The target is the preprotein translocase subunit SecB from Microlunatus phosphovorus.

Target sequence: MPLSWEIDENLSANVDDEPTFVIDGEYEVRIFQELEDDGGNRKDIAEVSLNVGALYELPDGETGAGTYEEAEVAAFTHTTARLALYPYVRALVADMTVRLGLPGLLLPTMRVQIAAPAETSD

Starting nanobody, numbered sequentially along the chain: QVQLQESGGGLVQAGGSLRLSCAASGSISENDFVGWYRQAPGKQREFVAISNYEGTVYAGSVKGRFTISRDNAKNTVYLQMNSLEPEDTAVYYCNVFKNLTDYWGQGTQVTVSA

Structure prediction before any mutation:
Amino acid sequence: MPLSWEIDENLSANVDDEPTFVIDGEYEVRIFQELEDDGGNRKDIAEVSLNVGALYELPDGETGAGTYEEAEVAAFTHTTARLALYPYVRALVADMTVRLGLPGLLLPTMRVQIAAPAETSD
Amino acid sequence: QVQLQESGGGLVQAGGSLRLSCAASGSISENDFVGWYRQAPGKQREFVAISNYEGTVYAGSVKGRFTISRDNAKNTVYLQMNSLEPEDTAVYYCNVFKNLTDYWGQGTQVTVSA
């Protein structure tokens, strides 16, 4: 019986007057079986809740709150930090599902479009 | 070596709550998996919840009703069970996975009457 899954991601940055800032990733992976009825019903099998984080050190004289705009922090959080955290999410989900006796759930690799080459094309 | 002792089981009416405790004889590190499993008569043992510092997994049948937690100062693992149903009747076992080894308690009976 095939298993289906959904994943929710909530990334946030903790910024202050320190020369560092922390990106927290909260992930929920819901594992279920789709039922063969008209309602799109499903049987919930398990729910995995994960917390992962990354610490970033800033150059001398910079702080998260003092140097960077809110929009810059958000862009970094949802691009660079997300890419750094996702491999750990994949590993943790696979490990926990195998430990529970479920088929190991290996989330797909993340695919990203490299934006810098697009900026140089006129 | 880790020795585990469950307590807090008993008889409760449907809709009620119980809190199970699991006292461990050795240190449980934040990296160790702690968990609860259950076995109803004539059925296979099934997972209820597992947790470490990185994450928590609940069985779909108990999501939203049961909460696993731990108290490092007391070296104790808990299972808060709310909105209990007769289908939750089982022997509940505490589990710790430490140093590639599973440790199990002896179990505590939970009985939910209609």

All structures and binding outcomes here come from computation, and none from experiment.

Round 1 makes two mutations in CDR3, F97W and D102S. The binder's F97 rests against target R99, and its D102 forms a salt bridge with the same arginine. The pair is predicted to be damaging, so the starting design remains the template. The variant has no reliable pose, though losing the charge partner or crowding the arginine could be responsible.

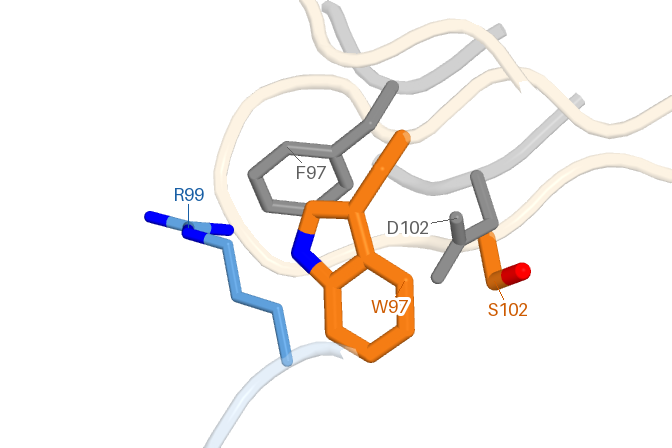
F97W and D102S beside target R99, with old side chains in gray, new ones in orange and target residues in blue. Each close-up shows one of several predicted models, with close polar atoms joined by dashes; the discussion ignores those that don't recur across predictions.

Round 2 moves to CDR2 with G55H and V57F. G55 only grazes target S49, L50 and M96, while V57 packs against target V48, M96 and L100. This combination is expected to reduce affinity and is dropped. Its placement is uncertain; two rigid rings may be too much to fit between the target's strand and helix.

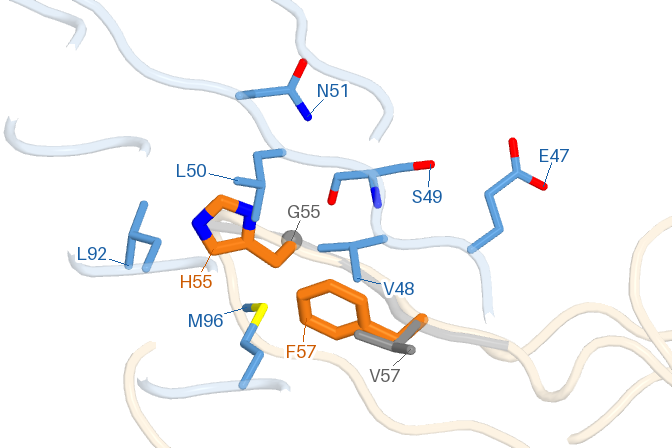
V57F and G55H, overlaid on the earlier pose, near target V48, S49, L50 and M96.

Round 3 combines G55R, at the same lightly contacting glycine, with A59V, where the alanine just brushes target I45. It comes out behind in the prediction and is set aside. There is no dependable pose, but arginine would bring a charge into largely nonpolar surroundings, which could be costly.

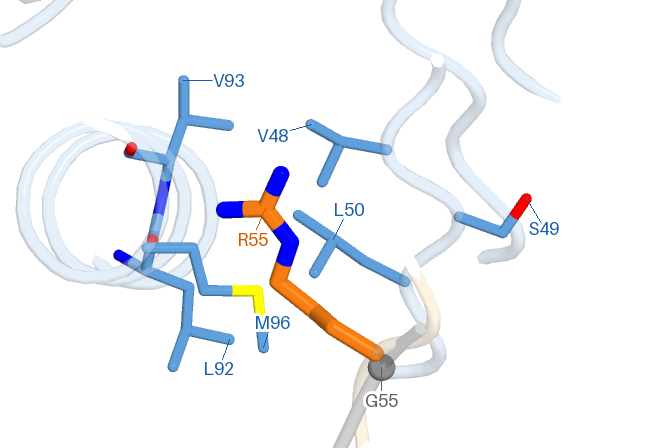
G55R, overlaid on the earlier pose, near target V48, L50, L92 and M96.

Round 4 tries F33R and T56P. F33, in CDR1, lies against target M96 and R99, and T56 makes a main-chain hydrogen bond with target S49. The mutations are predicted to weaken binding, and neither is kept. With the pose unresolved, chemistry offers two suspects: arginine may repel target R99, and proline lacks the amide hydrogen used in strand pairing.

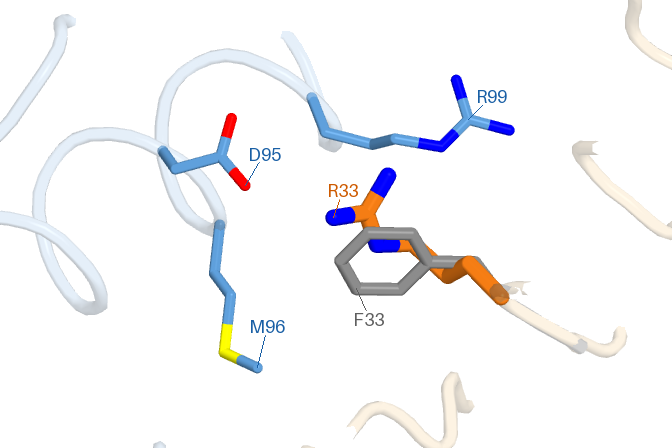
F33R, overlaid on the earlier pose, beside target D95, M96 and R99.

In round 5, F33H replaces the same ring over target M96 and R99, and I50L alters a CDR2 residue that packs on target L100. Affinity is expected to fall, so the template stands. The complex cannot be modelled with confidence. Histidine may be too polar a cover for the methionine, although the leucine's share is unknown.

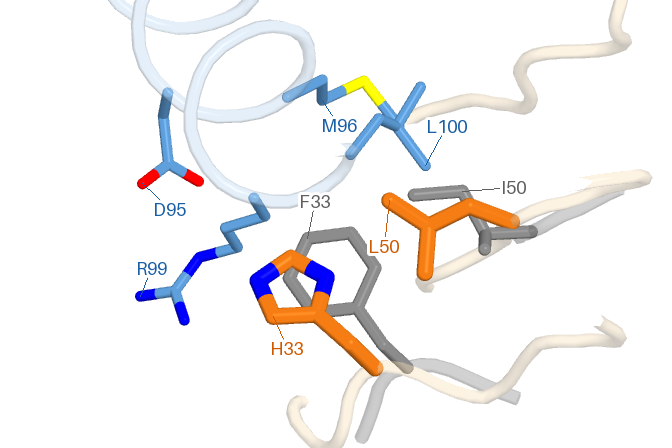
F33H and I50L near target D95, M96, R99 and L100.

Round 6 changes those two helix-facing residues again, with F33E and I50T. The variant is predicted to bind more weakly and is discarded. No trustworthy pose emerges. Glutamate could in principle pair with target R99, but I suspect the loss of nonpolar surface over M96 and L100 matters more.

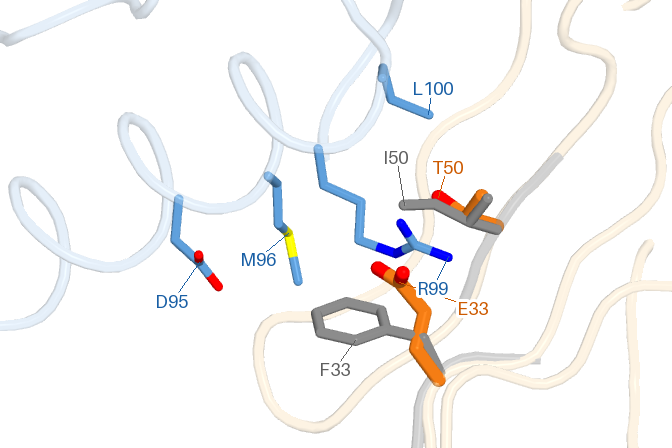
F33E and I50T, overlaid on the earlier pose, near target M96, R99 and L100.

Round 7 introduces Y58A and A59V. Y58 hydrogen bonds to target E47, backbone to backbone, and A59 skims target I45. The prediction puts this pair behind the template, which is retained. Alanine could still make that bond, and without a settled pose the cause is unclear.

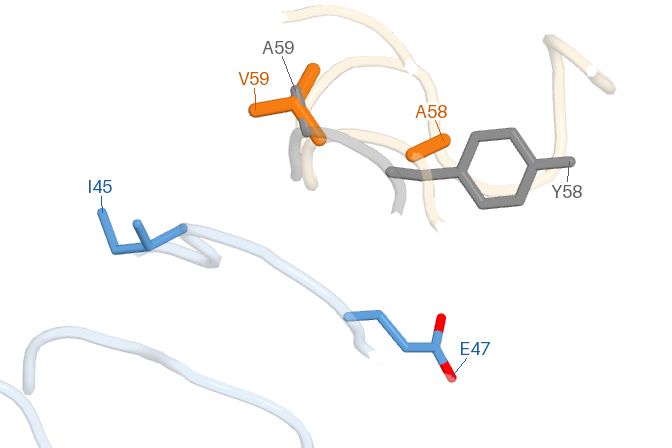
Y58A and A59V, overlaid on the earlier pose, beside target I45 and E47.

Round 8 brings E54Q and N99G. E54, in CDR2, shares a main-chain hydrogen bond with target N51 and packs on target L92, while the binder's N99, in CDR3, has no persistent contact. The pair is predicted to be advantageous and becomes the template. Q54 keeps both interactions and G99 stays clear of the target, so the contacts do not explain the gain. Removing a negative charge near an acidic target might help, as might altered flexibility in CDR3.

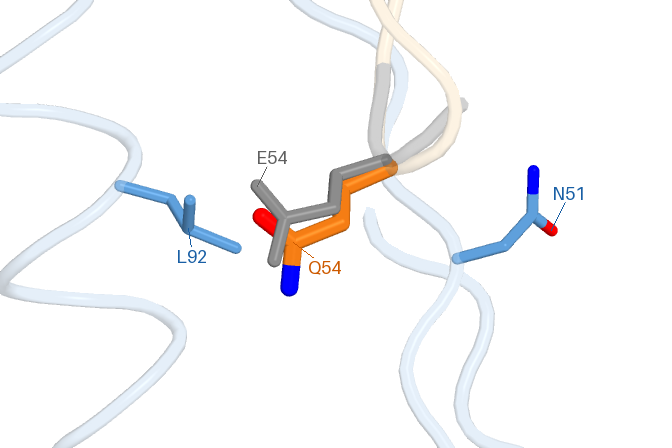
E54Q beside target N51 and L92.

Round 9 tests T56Y and V57I, at the threonine paired with target S49 and the valine lying on target V48, M96 and L100. Together they are expected to reduce affinity, and they are not carried forward. The binding geometry is uncertain, so extra bulk along the paired strand is only a possible reason.

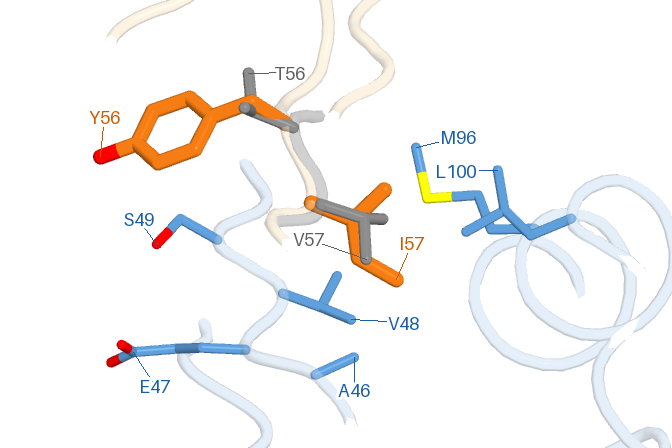
V57I and T56Y near target V48, S49, M96 and L100.

Round 10 pairs I50L with V57M, changing two residues that both touch target L100, the valine also meeting V48 and M96. The pair is predicted to be tolerated, with no clear gain, so the template stays. L50 of the binder now packs on target R99 instead, and M57 keeps the valine's contacts while reaching target A46. A flexible nonpolar chain can apparently adapt to this space.

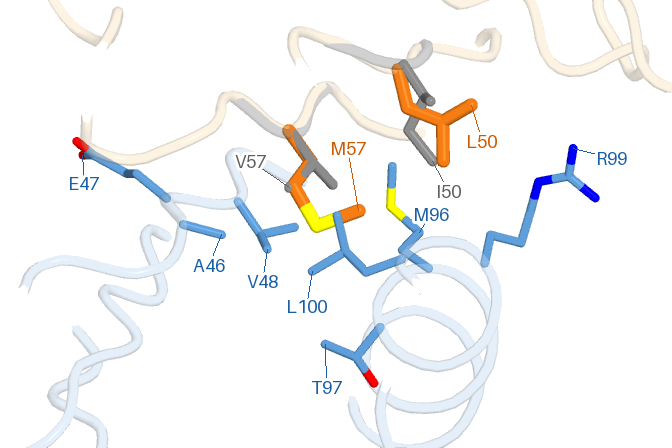
V57M and I50L among target A46, V48, M96, R99 and L100.

Round 11 makes T56A and V57T, again at the strand partner of target S49 and the valine over target V48, M96 and L100. This is predicted to weaken binding severely and is rejected. No convincing pose is found. Threonine has valine's shape but would put a hydroxyl in a hydrophobic patch, and alanine favors a strand less than threonine does; either could contribute.

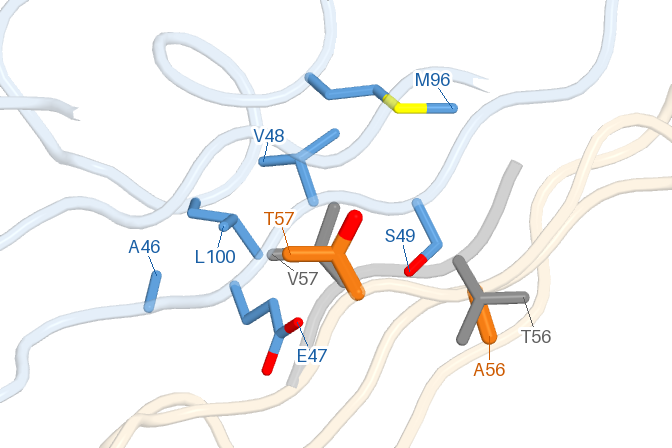
V57T and T56A, overlaid on the earlier pose, near target V48, S49, M96 and L100.

Round 12 combines F33L and G55M. The phenylalanine covers target M96 and R99, and the glycine scarcely meets target S49, L50 and M96. The variant comes out far ahead in the prediction and takes over as the template. L33 keeps the ring's contacts, while M55 packs against target V48, L50, L92 and M96. Nearby, Q54 gains a hydrogen bond to the backbone of target N51, and V57 loses touch with M96. Methionine probably fills a hydrophobic hollow between strand and helix that glycine leaves empty, though it is not tested alone.

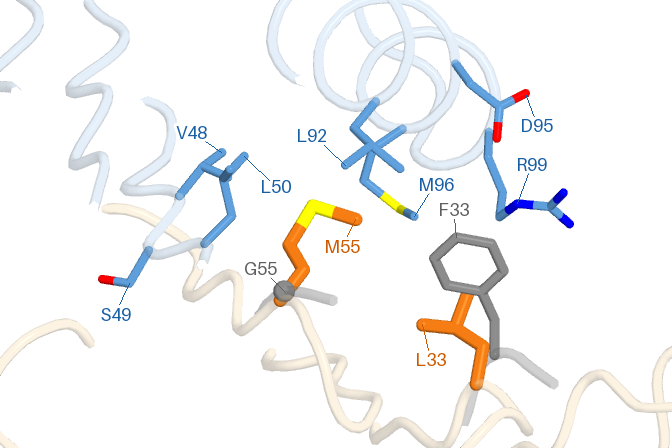
G55M and F33L among target V48, L50, L92, M96 and R99.

Round 13 makes S29F in CDR1 and T101R in CDR3, where neither original residue has a lasting contact with the target. Predicted binding is essentially unchanged, and the template is kept. The new side chains make no steady contact either, which probably explains why such different chemistry matters so little.

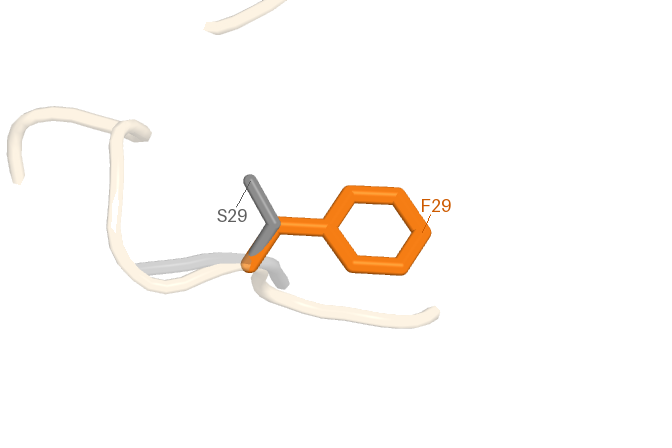
S29F, with no target residue close enough to be drawn.

Round 14 tries I50K and Y58M. In this template I50 packs on target M96 and L100, and Y58 pairs with the backbone of target E47. The mutations are predicted to be damaging and are left behind. K50 retains only L100, V57 regains M96, and M58 preserves the backbone bond. The binder's K63 trades its salt bridge with target E47 for one with D44, coming close to the like charge of target R42. That repulsion, or a lysine on the hydrophobic helix face, may account for the loss.

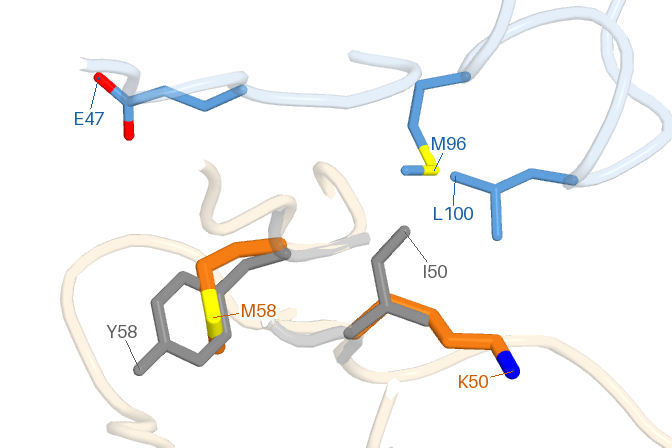
Y58M and I50K near target E47, M96 and L100.

Round 15 introduces L33M and M55I, replacing the leucine on target M96 and R99 and the methionine among target V48, L50, L92 and M96. They are predicted to be tolerated, about level with the template, which remains in place. M33 gives up R99 and I55 gives up L92, but the other contacts hold. Both positions seem to care more about nonpolar bulk than exact shape.

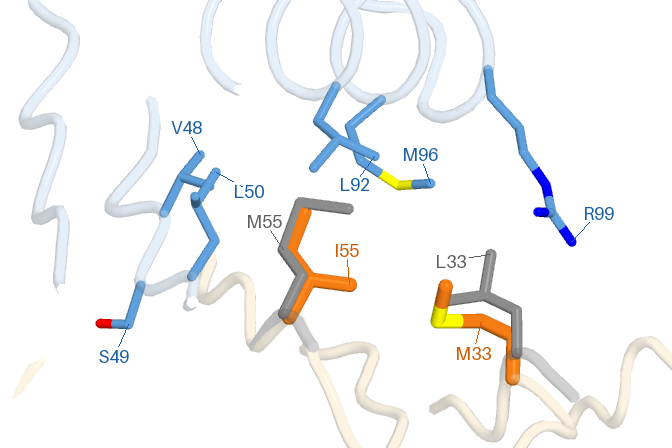
M55I and L33M among target V48, L50, L92, M96 and R99.

In round 16, L33P changes that same leucine over target M96 and R99, and Y58F removes the hydroxyl from the residue paired with target E47. The variant comes out behind in the prediction and is not adopted. F58 maintains the backbone bond, whereas P33 only brushes R99 and no longer packs on M96. Uncovering the methionine is a plausible cause, though the missing hydroxyl could also count.

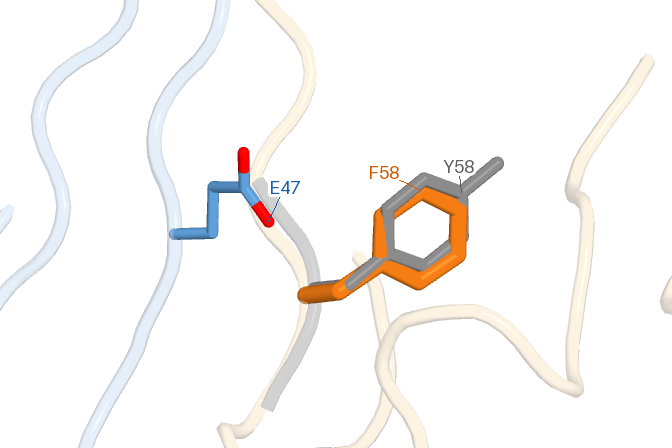
Y58F beside target E47.

Round 17 applies L33F, restoring the original residue, along with I50V. The leucine touches target M96 and R99, and the isoleucine target M96 and L100. This pair is expected to enhance affinity and becomes the new template. F33 packs on M96 and V50 on L100. Shorter contact lists do not explain an improvement, but the smaller valine may let the binder settle more comfortably against the helix.

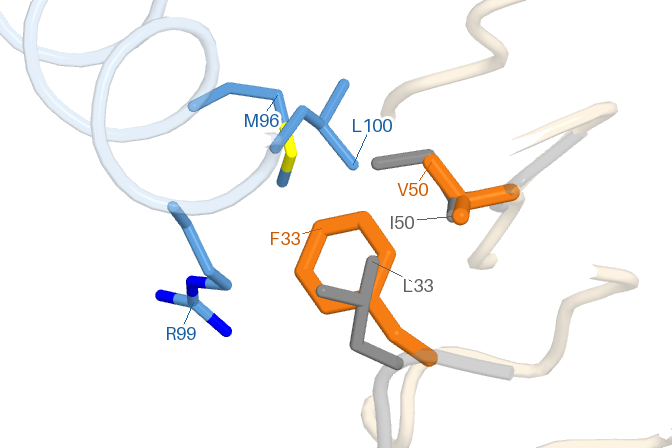
I50V and L33F near target M96, R99 and L100.

Round 18 makes V57S and Y58F. V57 now rests on target V48 and L100, and Y58 still pairs with target E47. Affinity is expected to drop sharply, so the template holds. S57 hydrogen bonds to the E47 backbone and touches V48, M96 and L100, and F58 keeps its main-chain bond. The binder's Y37 gains a hydrogen bond to the backbone of target R99 and its F47 meets target A46, but M55 loses V48. The added contacts may be poor compensation for a small polar residue in a hydrophobic patch, although Y58F cannot be excluded.

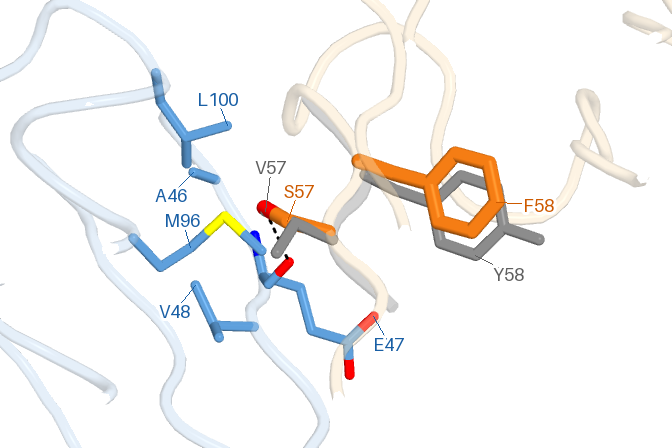
V57S and Y58F near target E47, V48, M96 and L100.

Round 19 tests F33L and Y58E, at the ring on target M96 and the tyrosine paired with target E47. The prediction is roughly even, and the template is unchanged. L33 still packs on M96 and E58 keeps the backbone bond, while the binder's K63 stops packing on E47. The tyrosine ring thus appears dispensable here, consistent with a contact made through the main chain.

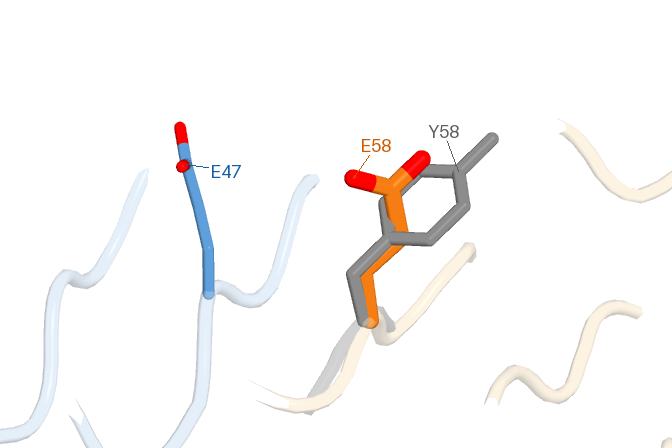
Y58E beside target E47.

The best design overall is the round 17 template, which carries I50V, E54Q, G55M and N99G. It has a confidently modelled interface and comes out far ahead of the start in the prediction.

Final sequence: QVQLQESGGGLVQAGGSLRLSCAASGSISENDFVGWYRQAPGKQREFVAVSNYQMTVYAGSVKGRFTISRDNAKNTVYLQMNSLEPEDTAVYYCNVFKGLTDYWGQGTQVTVSA

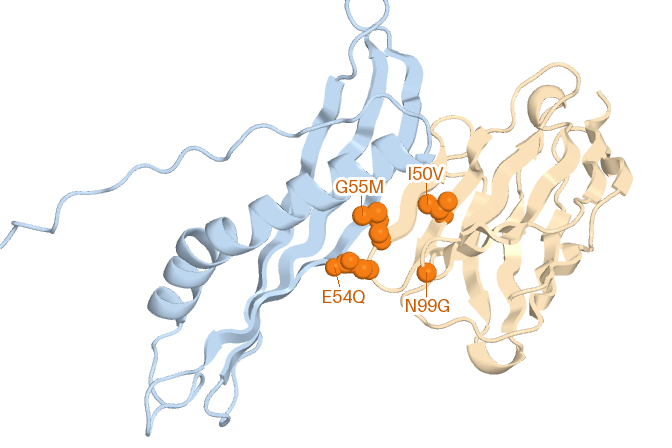
The final complex, with the target in pale blue, the binder in pale orange and side chains that differ from the start as orange spheres.

The predictions favor a binder that pairs with the target's strand and covers the hydrophobic helix face beside it. Binder Q54, T56, Y58 and G60 make backbone hydrogen bonds to target N51, S49, E47 and I45, respectively. Neutral glutamine suits position 54, and threonine is the safest choice at 56, where every replacement belongs to a pair predicted to weaken binding. Position 58 accepts glutamate in one setting, but no substitute shows a benefit.

For the packing, the predictions favor methionine at binder position 55, or possibly isoleucine, reaching toward target V48, L50 and M96. Position 57 suits valine or methionine over target V48 and L100, position 50 a compact aliphatic residue such as valine on L100, and position 33 phenylalanine, leucine or methionine on M96. The binder's F47 on target L100 and L102, K63 on E47 and F97 on R99 complete the interface, and binder D102 is prudent to keep.

The predictions disfavor polar or charged residues at binder positions 33, 50, 55 and 57, proline at 33 or 56, and a ring or isoleucine at 57. Since all these mutations come in pairs, each individual preference remains an inference.